Designing a minibinder for a Bacteroidales protein-L-isoaspartate O-methyltransferase

The target, protein-L-isoaspartate O-methyltransferase (possibly one domain of it): MIDTALHQGRRRKMVKGLAAKDTYNERVIGAMSVVPRHAFVSAGLDSMAYEEKPLAIACGQTISQPSTVALQSHLLGDIRGKKVLEIGTGCGYQTAVLLQMGADVYTIERHKELCTVANGNLKRCGYGNAHLFLGDGHKGLPQFAPFDSIIVTCCANGIPQALTSQLAVGGRMALPVERGKGVQMMVLVTRISESEYRQEDIGLCSFVPMLEGVVK

The starting minibinder, 72 residues long: MAKSHVFFGNKEYNRRLIEYFRESEKGKLSEKQVEIFEEIYKLYKSLNFNGDFTEENKKKIDSLFEELEKAQ

Folding the sequences together gives this model.
Amino acid sequence: MIDTALHQGRRRKMVKGLAAKDTYNERVIGAMSVVPRHAFVSAGLDSMAYEEKPLAIACGQTISQPSTVALQSHLLGDIRGKKVLEIGTGCGYQTAVLLQMGADVYTIERHKELCTVANGNLKRCGYGNAHLFLGDGHKGLPQFAPFDSIIVTCCANGIPQALTSQLAVGGRMALPVERGKGVQMMVLVTRISESEYRQEDIGLCSFVPMLEGVVK
Amino acid sequence: MAKSHVFFGNKEYNRRLIEYFRESEKGKLSEKQVEIFEEIYKLYKSLNFNGDFTEENKKKIDSLFEELEKAQ
């Protein structure tokens, strides 16, 4: 993996912009200053890798806007040494940020092609300790539950009960939820007790839909 | 190609759009008001995706909000 002075300069500018918002905890900012985002995009998009924009990746999917990665990572709280489930591995960039924050990350991707891409990206960047699975995100990974936090990078039609049931008591889940008329809300769910959940609407967003099944 | 994986960053516009969306869910907006709301939402979504919050585009959104407030 190549990390030039130009890449490093662009990454510092990206992080400076994120830090200036004074919104994101320092662990998120620190992780994003280290993870080489350009290594998770195609070579043709290298010069755009650190711009405040989402970028297309394989399978009609998207690498999230840097501020979106920062927000979702921030919403999970202190994940150092914690077990985190990610729904929608994509290219692996969000996965790498969570690993750099010190989490033990389990991640599910429904597209086999993206699993291959993400695994290669993660290993090349020194994040080969991710637990990557090909699977239907709606099902989570009950064999490894509970998770201290869950992050969902695709838009659900409602809060998936299978995922909330896999959330540890005291844990947090950040996900986009469809609210009708094309409106999507980033929602933070906290599991208060075995039977009680609190949800909070964080803000408006736009994510690709959370689809059932696996794509070979 | 769907354009996605953005969080909408304008706090004022977010608050106003969420308020109008809630009114729409309660059936309290006219057909005209819903139409204008959807136009605002579509434009705002596009601007967040492209990062294109010029003064011209902000004025366009503000004008649409004024129309929405006046509509019956």
């Amino acid at each position: 993996m190549i990390d030039t002075a130009l890449h490093q300069g662009r990454r510092r500018k990206m992080v400076k912009g994120l830090a200036a918002k004074d919104t994101y905890n320092e662990r998120v900012i620190g992780a994003m200053s280290v993870v080489p985002r350009h290594a998770f995009v195609s070579a043709g998009l290298d010069s755009m890798a650190y711009e405040e924009k989402p970028l297309a990746i394989a399978c009609g999917q998207t690498i999230s806007q840097p501020s979106t990665v920062a927000l979702q990572s921030h919403l999970l709280g202190d994940i150092r040494g914690k077990k985190v489930l990610e729904i929608g591995t994509g290219c692996g960039y969000q996965t790498a940020v969570l690993l750099q924050m010190g989490a033990d990350v389990y991640t599910i991707e429904r597209h086999k092609e993206l699993c291959t891409v993400a695994n290669g990206n993660l290993k090349r960047c020194g994040y080969g300790n991710a637990h990557l699975f090909l699977g239907d995100g709606h099902k989570g990974l009950p064999q490894f539950a509970p998770f201290d936090s869950i992050i969902v990078t695709c838009c659900a039609n409602g809060i998936p009960q299978a995922l909330t049931s896999q959330l540890a008591v005291g844990g947090r889940m950040a996900l986009p939820v469809e609210r009708g008329k094309g409106v999507q809300m980033m929602v933070l769910v906290t599991r208060i007790s075995e039977s009680e959940y609190r949800q909070e609407d964080i803000g408006l967003c736009s994510f690709v839909p959370m689809l059932e099944g696996v794509v070979k | 190609m769907a354009k996605s994986h953005v969080f909408f960053g304008n706090k004022e516009y977010n608050r106003r759009l969420i308020e109008y969306f809630r009114e729409s869910e309660k059936g309290k907006l006219s057909e005209k008001q819903v139409e204008i709301f959807e136009e605002i939402y579509k434009l705002y979504k596009s601007l967040n995706f492209n990062g294109d919050f010029t003064e011209e585009n902000k004025k366009k959104i503000d004008s649409l909000f004024e129309e929405l407030e006046k509509a019956q």

The site centres on a target strand running from Asp201 to Ser206, followed by Phe207 and Val208. Pro54, Thr62, Gln65, Thr68 and Leu71 line one part of it, and Arg179, Lys181, Val183 and Met185 another. At the start, a short binder strand and its adjoining loop form backbone hydrogen bonds with target Gln65, Leu204 and Ser206, while two binder helices cover the area around Val183 and Leu204.

All structures and binding changes here are computational predictions, not experimental observations. Each candidate is built from and compared with the reference, meaning the best design so far. Substitutions always refer to the binder.

The first candidate combines p.Phe21Tyr, p.Glu25Arg and p.Tyr44His in the helices, and ranks far lower than the start. No reliable bound arrangement emerges, so contacts cannot be compared. Binder Phe21 originally lies against target Arg179 and Val183, with Glu25 near Arg179. An arginine at position 25 could repel that residue, but this is only an inference.

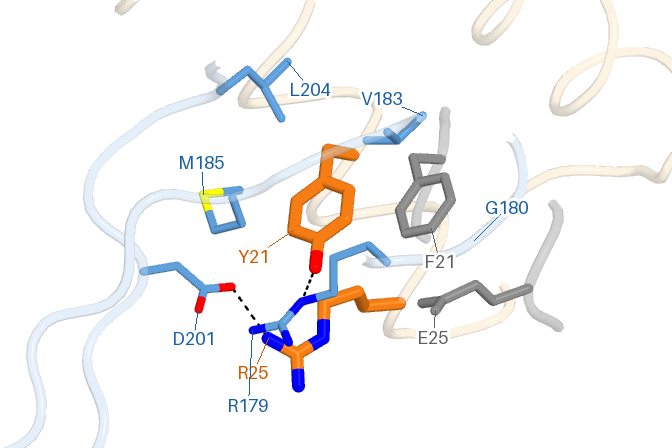
Close-up of p.Phe21Tyr and p.Glu25Arg near target Arg179 and Val183, with old side chains in gray, new ones in orange and target residues in blue. In every panel, a dashed line is a polar contact in that particular model; the text follows the consensus of the predictions, so the two can differ.

Next come p.Lys3Thr, p.Phe8Gln, p.Ser24Leu and p.Val34Glu, which together outperform the start in silico. The pose shifts, and the binder strand slips by about one residue: Ser4 inherits the backbone bonds of His5, and Phe7 takes the place of Phe8 along target Leu204 to Ser206. The polar Gln8 now hydrogen-bonds to target Tyr24 and Ser67, Thr3 reaches Thr62 and Phe207, and Glu34 forms a salt bridge with Lys181, which Leu24 only grazes. The credit cannot be divided, and all four substitutions enter the new reference.

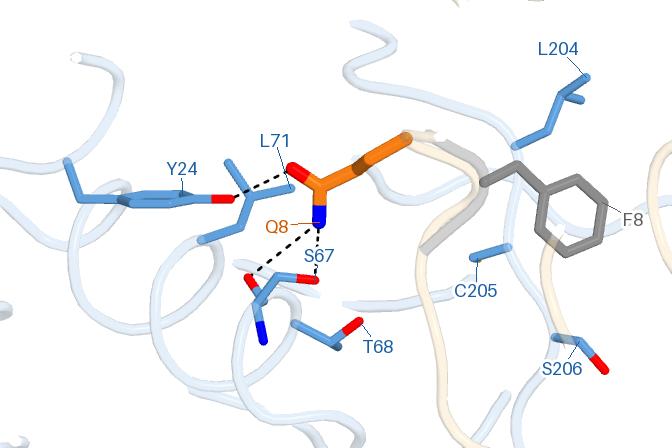
Binder p.Phe8Gln among target Tyr24, Ser67, Leu71 and Leu204.

With p.Ser4Gly, p.Phe7Tyr and p.Phe21Ala, the design is predicted to bind more tightly. Binder Tyr7 keeps the ring's contacts and adds a hydrogen bond to target Ser206. Gly4 and Ala21 make less contact than their predecessors, yet in the first helix Asn14 gains a bond to the backbone of target Ile202, and Ile18 meets target Asp201. Smaller side chains may let the binder settle differently. All three substitutions are carried forward.

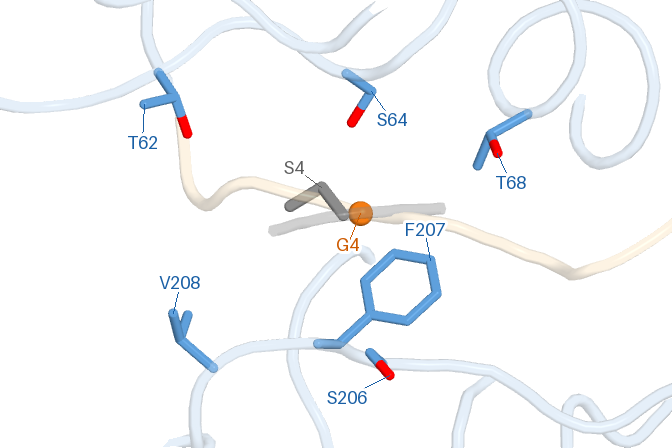
Binder p.Ser4Gly beside target Thr62, Ser64 and Phe207.

A candidate carrying p.Gly4Ala, p.Ala21Gly, p.Tyr41Arg and p.Phe49Ile ranks far lower. Binder Ala4 actually gains contacts, including target Thr62 and Phe207, and Arg41 still reaches target Leu204. However, Ile49 loosens from target Lys53, and Tyr7 loses target Ser206. Glycine at position 21 may also destabilize the helix, though the contacts give no clear cause.

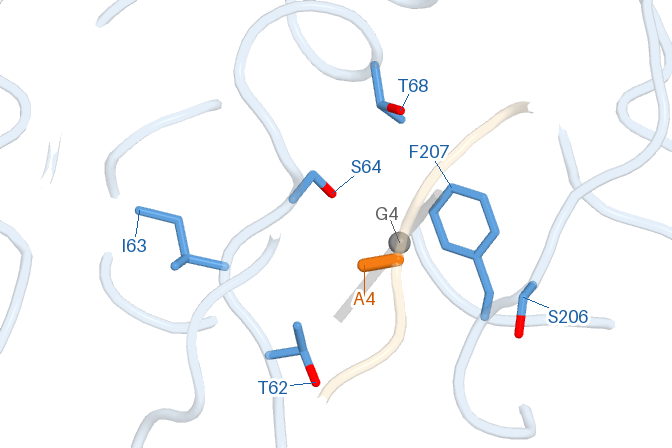
Binder p.Gly4Ala with target Thr62, Ser64, Ser206 and Phe207.

Combining p.Thr3Glu, p.His5Val, p.Tyr7Phe and p.Glu34Ala leaves the ranking about level. Binder Val5 preserves the histidine's contacts, and Glu3 hydrogen-bonds to target Ser206 as position 7 stops doing so. Ala34 gives up the salt bridge to target Lys181. Gains and losses may cancel, and the reference stays.

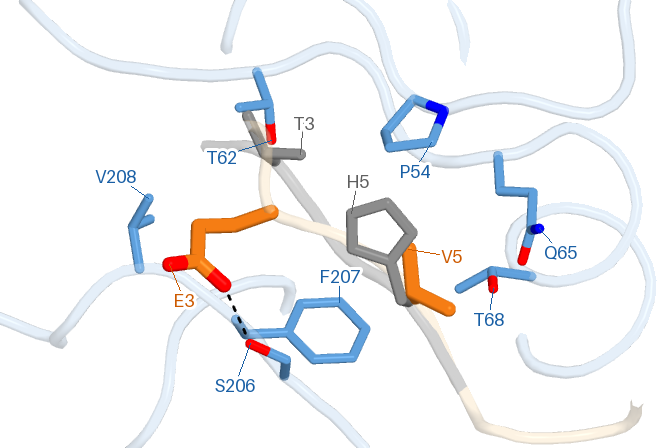
Binder p.Thr3Glu and p.His5Val near target Pro54, Thr62, Gln65 and Ser206.

The set p.Tyr7Ser, p.Lys11His and p.Phe37Val underperforms in silico. Binder Ser7 retains the backbone bond to target Leu204 but no longer covers Cys205 and Ser206. Since binder positions 11 and 37 have only marginal contact to begin with, the missing ring is the likeliest explanation.

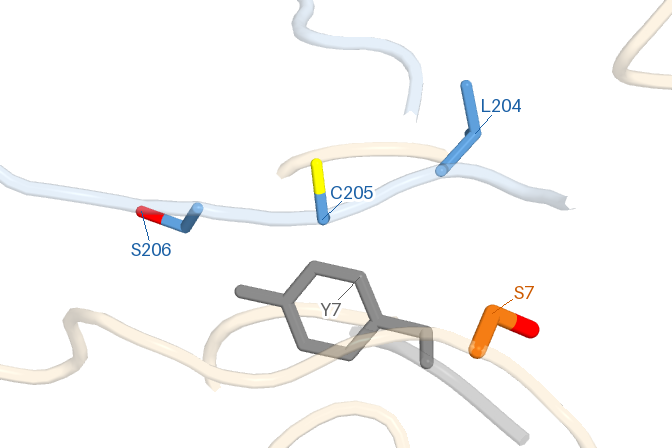
Binder p.Tyr7Ser against target Leu204, Cys205 and Ser206.

Introducing p.Gln8Lys, p.Ile18Thr, p.Glu25Leu and p.Phe37Met gives a much lower rank, and the model cannot place the binder with confidence. In the reference, Gln8 bonds to target Tyr24 and Ser67, Ile18 sits against target Met185, and Glu25 pairs with target Arg179. Disturbing these separate anchors at once may be too much.

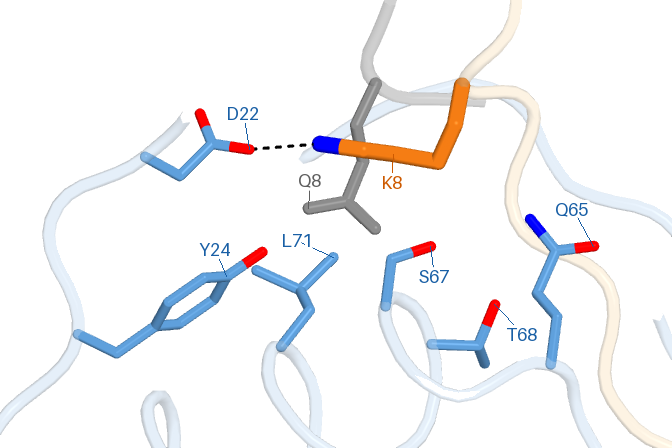
Binder p.Gln8Lys near target Tyr24, Ser67 and Leu71.

The candidate with p.Thr3Val, p.Val6Ala, p.Lys11Arg and p.Arg22His is predicted to bind far more weakly. Binder Val6 fills a largely nonpolar pocket formed by target Thr68, Leu71, Met186, Cys205 and Phe207, whereas alanine reaches only Thr68. His22 replaces the salt bridge to target Asp201 with a hydrogen bond. Both losses plausibly outweigh the new contact between Val3 and target Val208, while Arg11 makes no lasting contact.

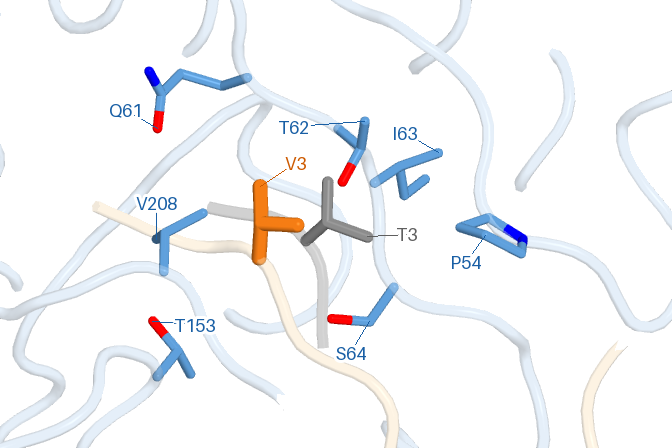
Binder p.Thr3Val with target Gln61, Thr62 and Val208.

Together, p.Thr3Gln, p.Tyr7Phe and p.Ile18Gln underperform heavily in silico. Binder Gln18 leaves the patch of target Met185, Asp201 and Gly203 that isoleucine covers, touching Leu204 instead. Gln3 makes a backbone bond to target Thr153, and Phe7 lacks the bond to Ser206. A polar residue at the hydrophobic position 18 is a reasonable suspect.

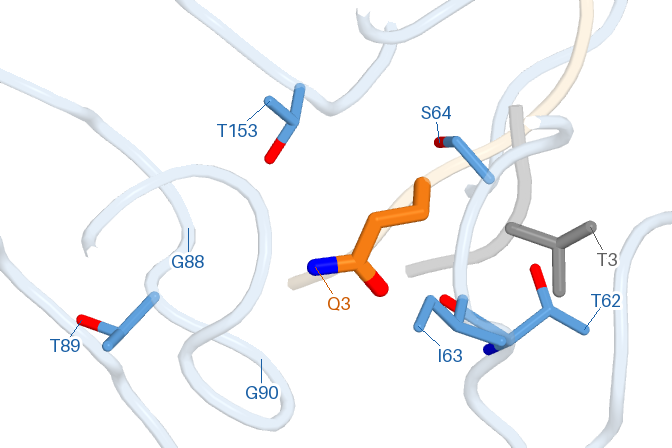
Binder p.Thr3Gln near target Thr62, Ser64 and Thr153.

The substitutions p.Ala2Ser, p.Thr3Arg, p.Gly4Trp and p.Glu25Thr lower the rank. Binder positions 2 to 4 have no stable hold on the target, and even the unchanged His5 loses target Pro54, Gln65 and Ser206. This suggests that tryptophan is too bulky for the strand's seat. Thr25 also cannot keep the salt bridge to target Arg179.

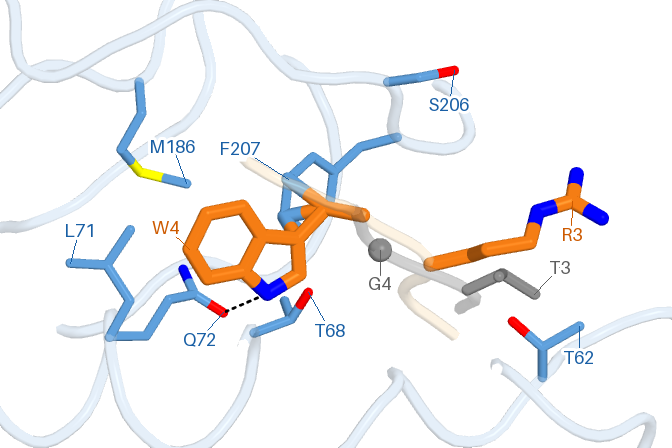
Binder p.Thr3Arg and p.Gly4Trp with target Thr62, Thr68 and Phe207.

On its own, p.Tyr7Phe ranks about the same as the reference and is not kept. The hydrogen bond to target Ser206 disappears, but the ring still lies along Leu204, Cys205 and Ser206. The hydroxyl therefore seems dispensable.

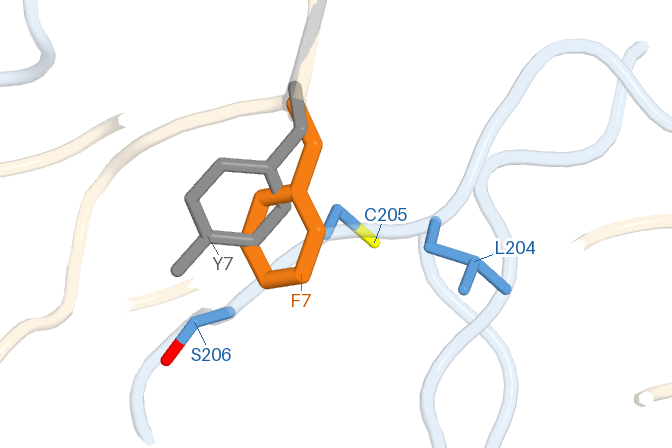
Binder p.Tyr7Phe alongside target Leu204, Cys205 and Ser206.

For p.Thr3Ser, p.Tyr7Phe, p.Leu17Phe and p.Glu25Gln, the prediction is weaker binding. Binder Ser3 loses the hydrogen bonds to target Thr62, and Gln25 offers target Arg179 a neutral partner in place of a charged one. Phe17 gains contact with target Leu204, apparently without making up the difference. As p.Tyr7Phe is neutral alone, the cost probably lies among the other substitutions.

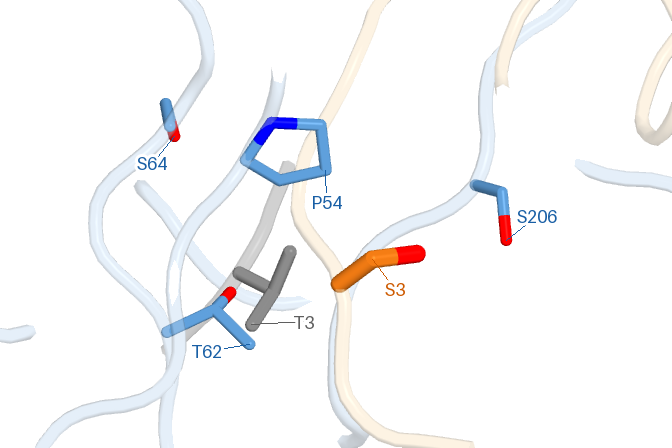
Binder p.Thr3Ser near target Thr62, Ser64 and Ser206.

A candidate with p.Ala2Gln, p.Tyr41Thr and p.Phe49Glu performs on a par with the reference in silico, so the reference stands. Binder Thr41 still touches target Leu204, Glu49 lets go of target Lys53, and Gln2 only skims the surface. These two aromatic side chains of the second helix do not appear essential.

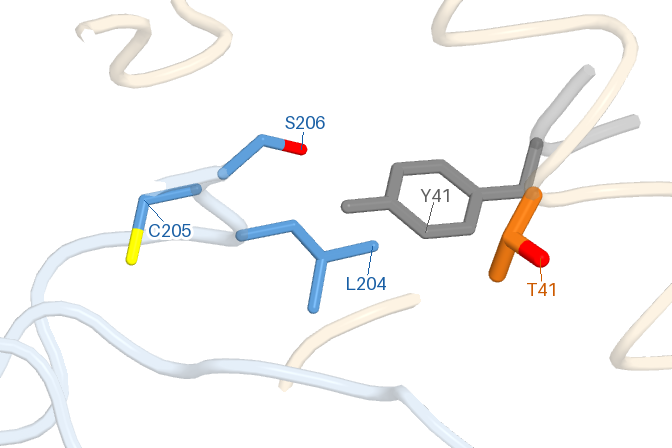
Binder p.Tyr41Thr beside target Leu204, Cys205 and Ser206.

With p.Gly4Thr, p.Glu25Tyr and p.Phe37Tyr, the rank falls sharply. Binder Thr4 gains a hydrogen bond to target Thr62, but His5 slips off target Pro54. Tyr25 rests against target Arg179 without the salt bridge, and Tyr37 stays peripheral. Crowding at position 4, the lost charge pair, or both could be responsible.

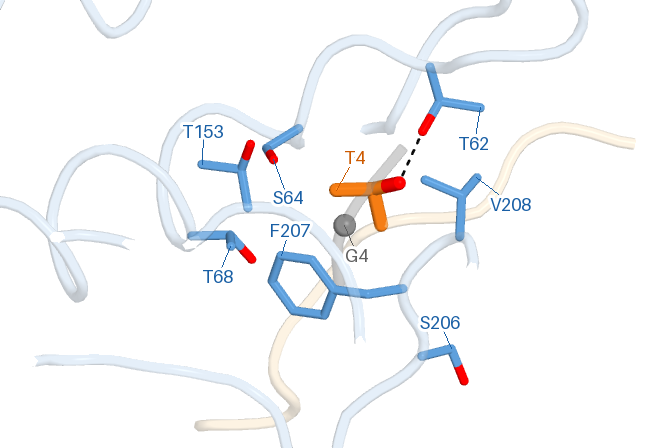
Binder p.Gly4Thr among target Thr62, Ser64, Ser206 and Phe207.

The single substitution p.Tyr7Gln is predicted to bind much more weakly. Glutamine keeps the backbone bond and contact with target Leu204 but loses Cys205 and Ser206. Set beside the neutral result for phenylalanine, this points to the broad aromatic face as what matters at binder position 7.

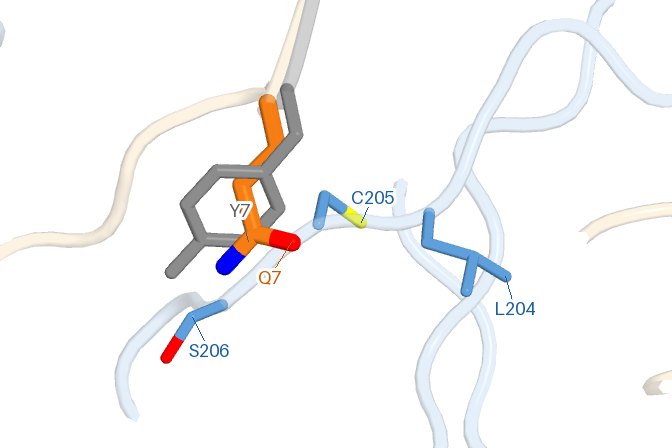
Binder p.Tyr7Gln with target Leu204, Cys205 and Ser206.

Tested alone, p.His5Val outperforms the reference in silico and is carried forward. Valine keeps the contacts with target Pro54 and Gln65 and the backbone bond to Ser206, while binder Phe49 now also reaches Pro54. So small a change in contacts hardly explains the gain. Valine's preference for strands and its nonpolar fit against proline may help, a benefit perhaps masked in the earlier combination.

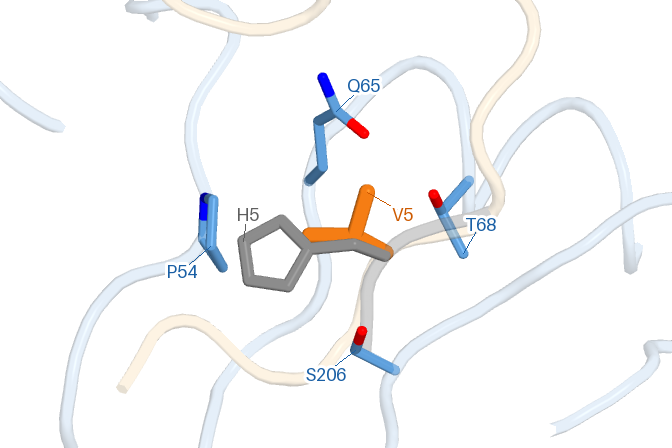
Binder p.His5Val near target Pro54, Gln65 and Ser206.

Against this new reference, p.Thr3Met, p.Ile18Phe and p.Tyr41Phe rank far lower. Binder Met3 loses the side-chain hydrogen bond to target Thr62. Phe18 and Phe41 touch the same residues as before, but Asn14 loses its bond to target Ile202 and Arg22 sits less closely against target Asp201. The larger residue at position 18 may be displacing the helix.

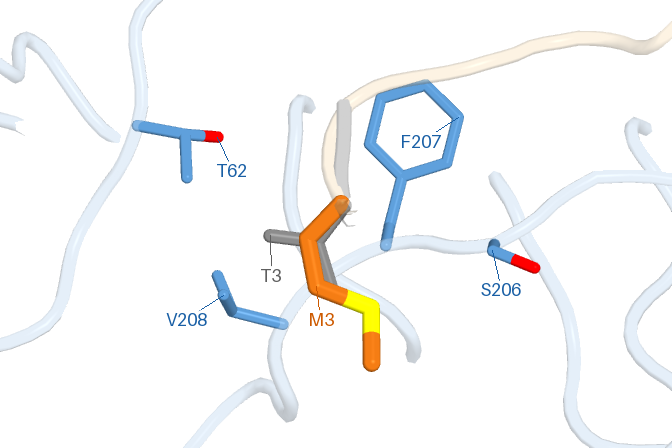
Binder p.Thr3Met with target Thr62, Ser206, Phe207 and Val208.

The combination p.Val6Trp, p.Tyr7Ile, p.Gln8Met and p.Glu25Arg underperforms by a wide margin in silico. Binder Trp6 touches target Thr68 and Leu71 but misses the rest of the pocket. Ile7 loses target Ser206, Met8 loses the hydrogen bonds to target Tyr24 and Ser67, and Arg25 puts a positive charge beside target Arg179. Any of these could contribute.

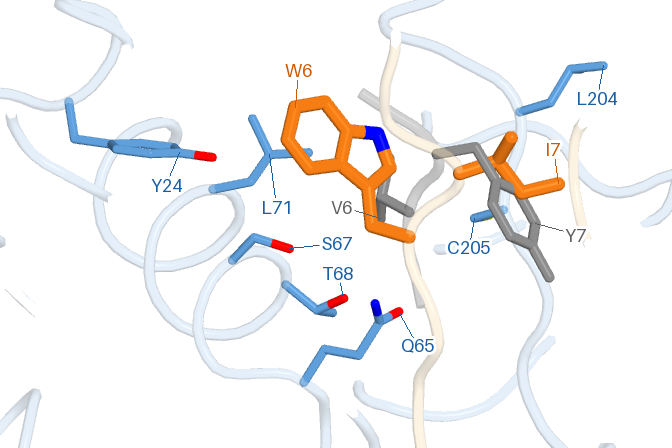
Binder p.Val6Trp and p.Tyr7Ile near target Thr68, Leu71, Leu204 and Cys205.

The best design overall is the one produced by p.His5Val alone, which also inherits p.Lys3Thr, p.Ser4Gly, p.Phe7Tyr, p.Phe8Gln, p.Phe21Ala, p.Ser24Leu and p.Val34Glu. It ranks far higher than the start, and its interface is predicted with confidence.

Its sequence: MATGVVYQGNKEYNRRLIEYARELEKGKLSEKQEEIFEEIYKLYKSLNFNGDFTEENKKKIDSLFEELEKAQ

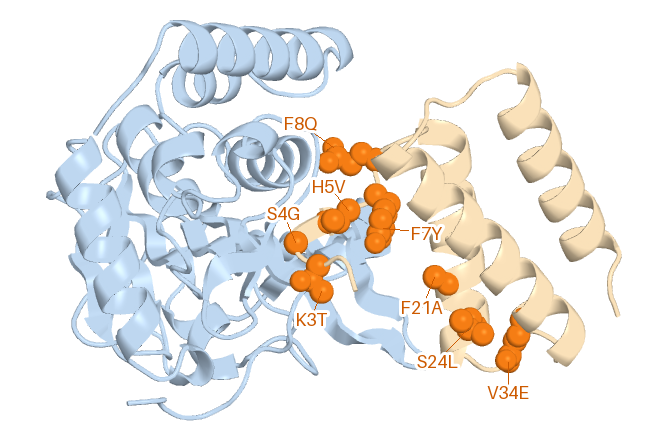
The whole final complex, with the target in pale blue, the binder in pale orange and side chains that differ from the start as orange spheres.

For this target, the predictions favor a short binder strand and loop whose backbone bonds to target Gln65, Thr68, Leu204 and Ser206. The firmest evidence, from single substitutions, supports valine over histidine at binder position 5 and an aromatic ring, tyrosine or phenylalanine, at position 7. Grouped substitutions suggest glycine at 4, valine at 6 for the pocket by target Leu71 and Met186, and glutamine at 8 for target Tyr24 and Ser67. Threonine at 3 suits target Thr62, though glutamate is tolerated in one combination.

On the first helix, the predictions more tentatively favor Ile18 against target Met185, a small Ala21, and complementary charges: Arg22 for target Asp201 and Glu25 for target Arg179. Binder positions 34, 41 and 49 look more forgiving. The changes to avoid, by the same predictions, are adding bulk at position 4, making position 6 much smaller or larger, removing the ring at 7, placing a polar or oversized residue at 18, and giving up the negative charge at 25.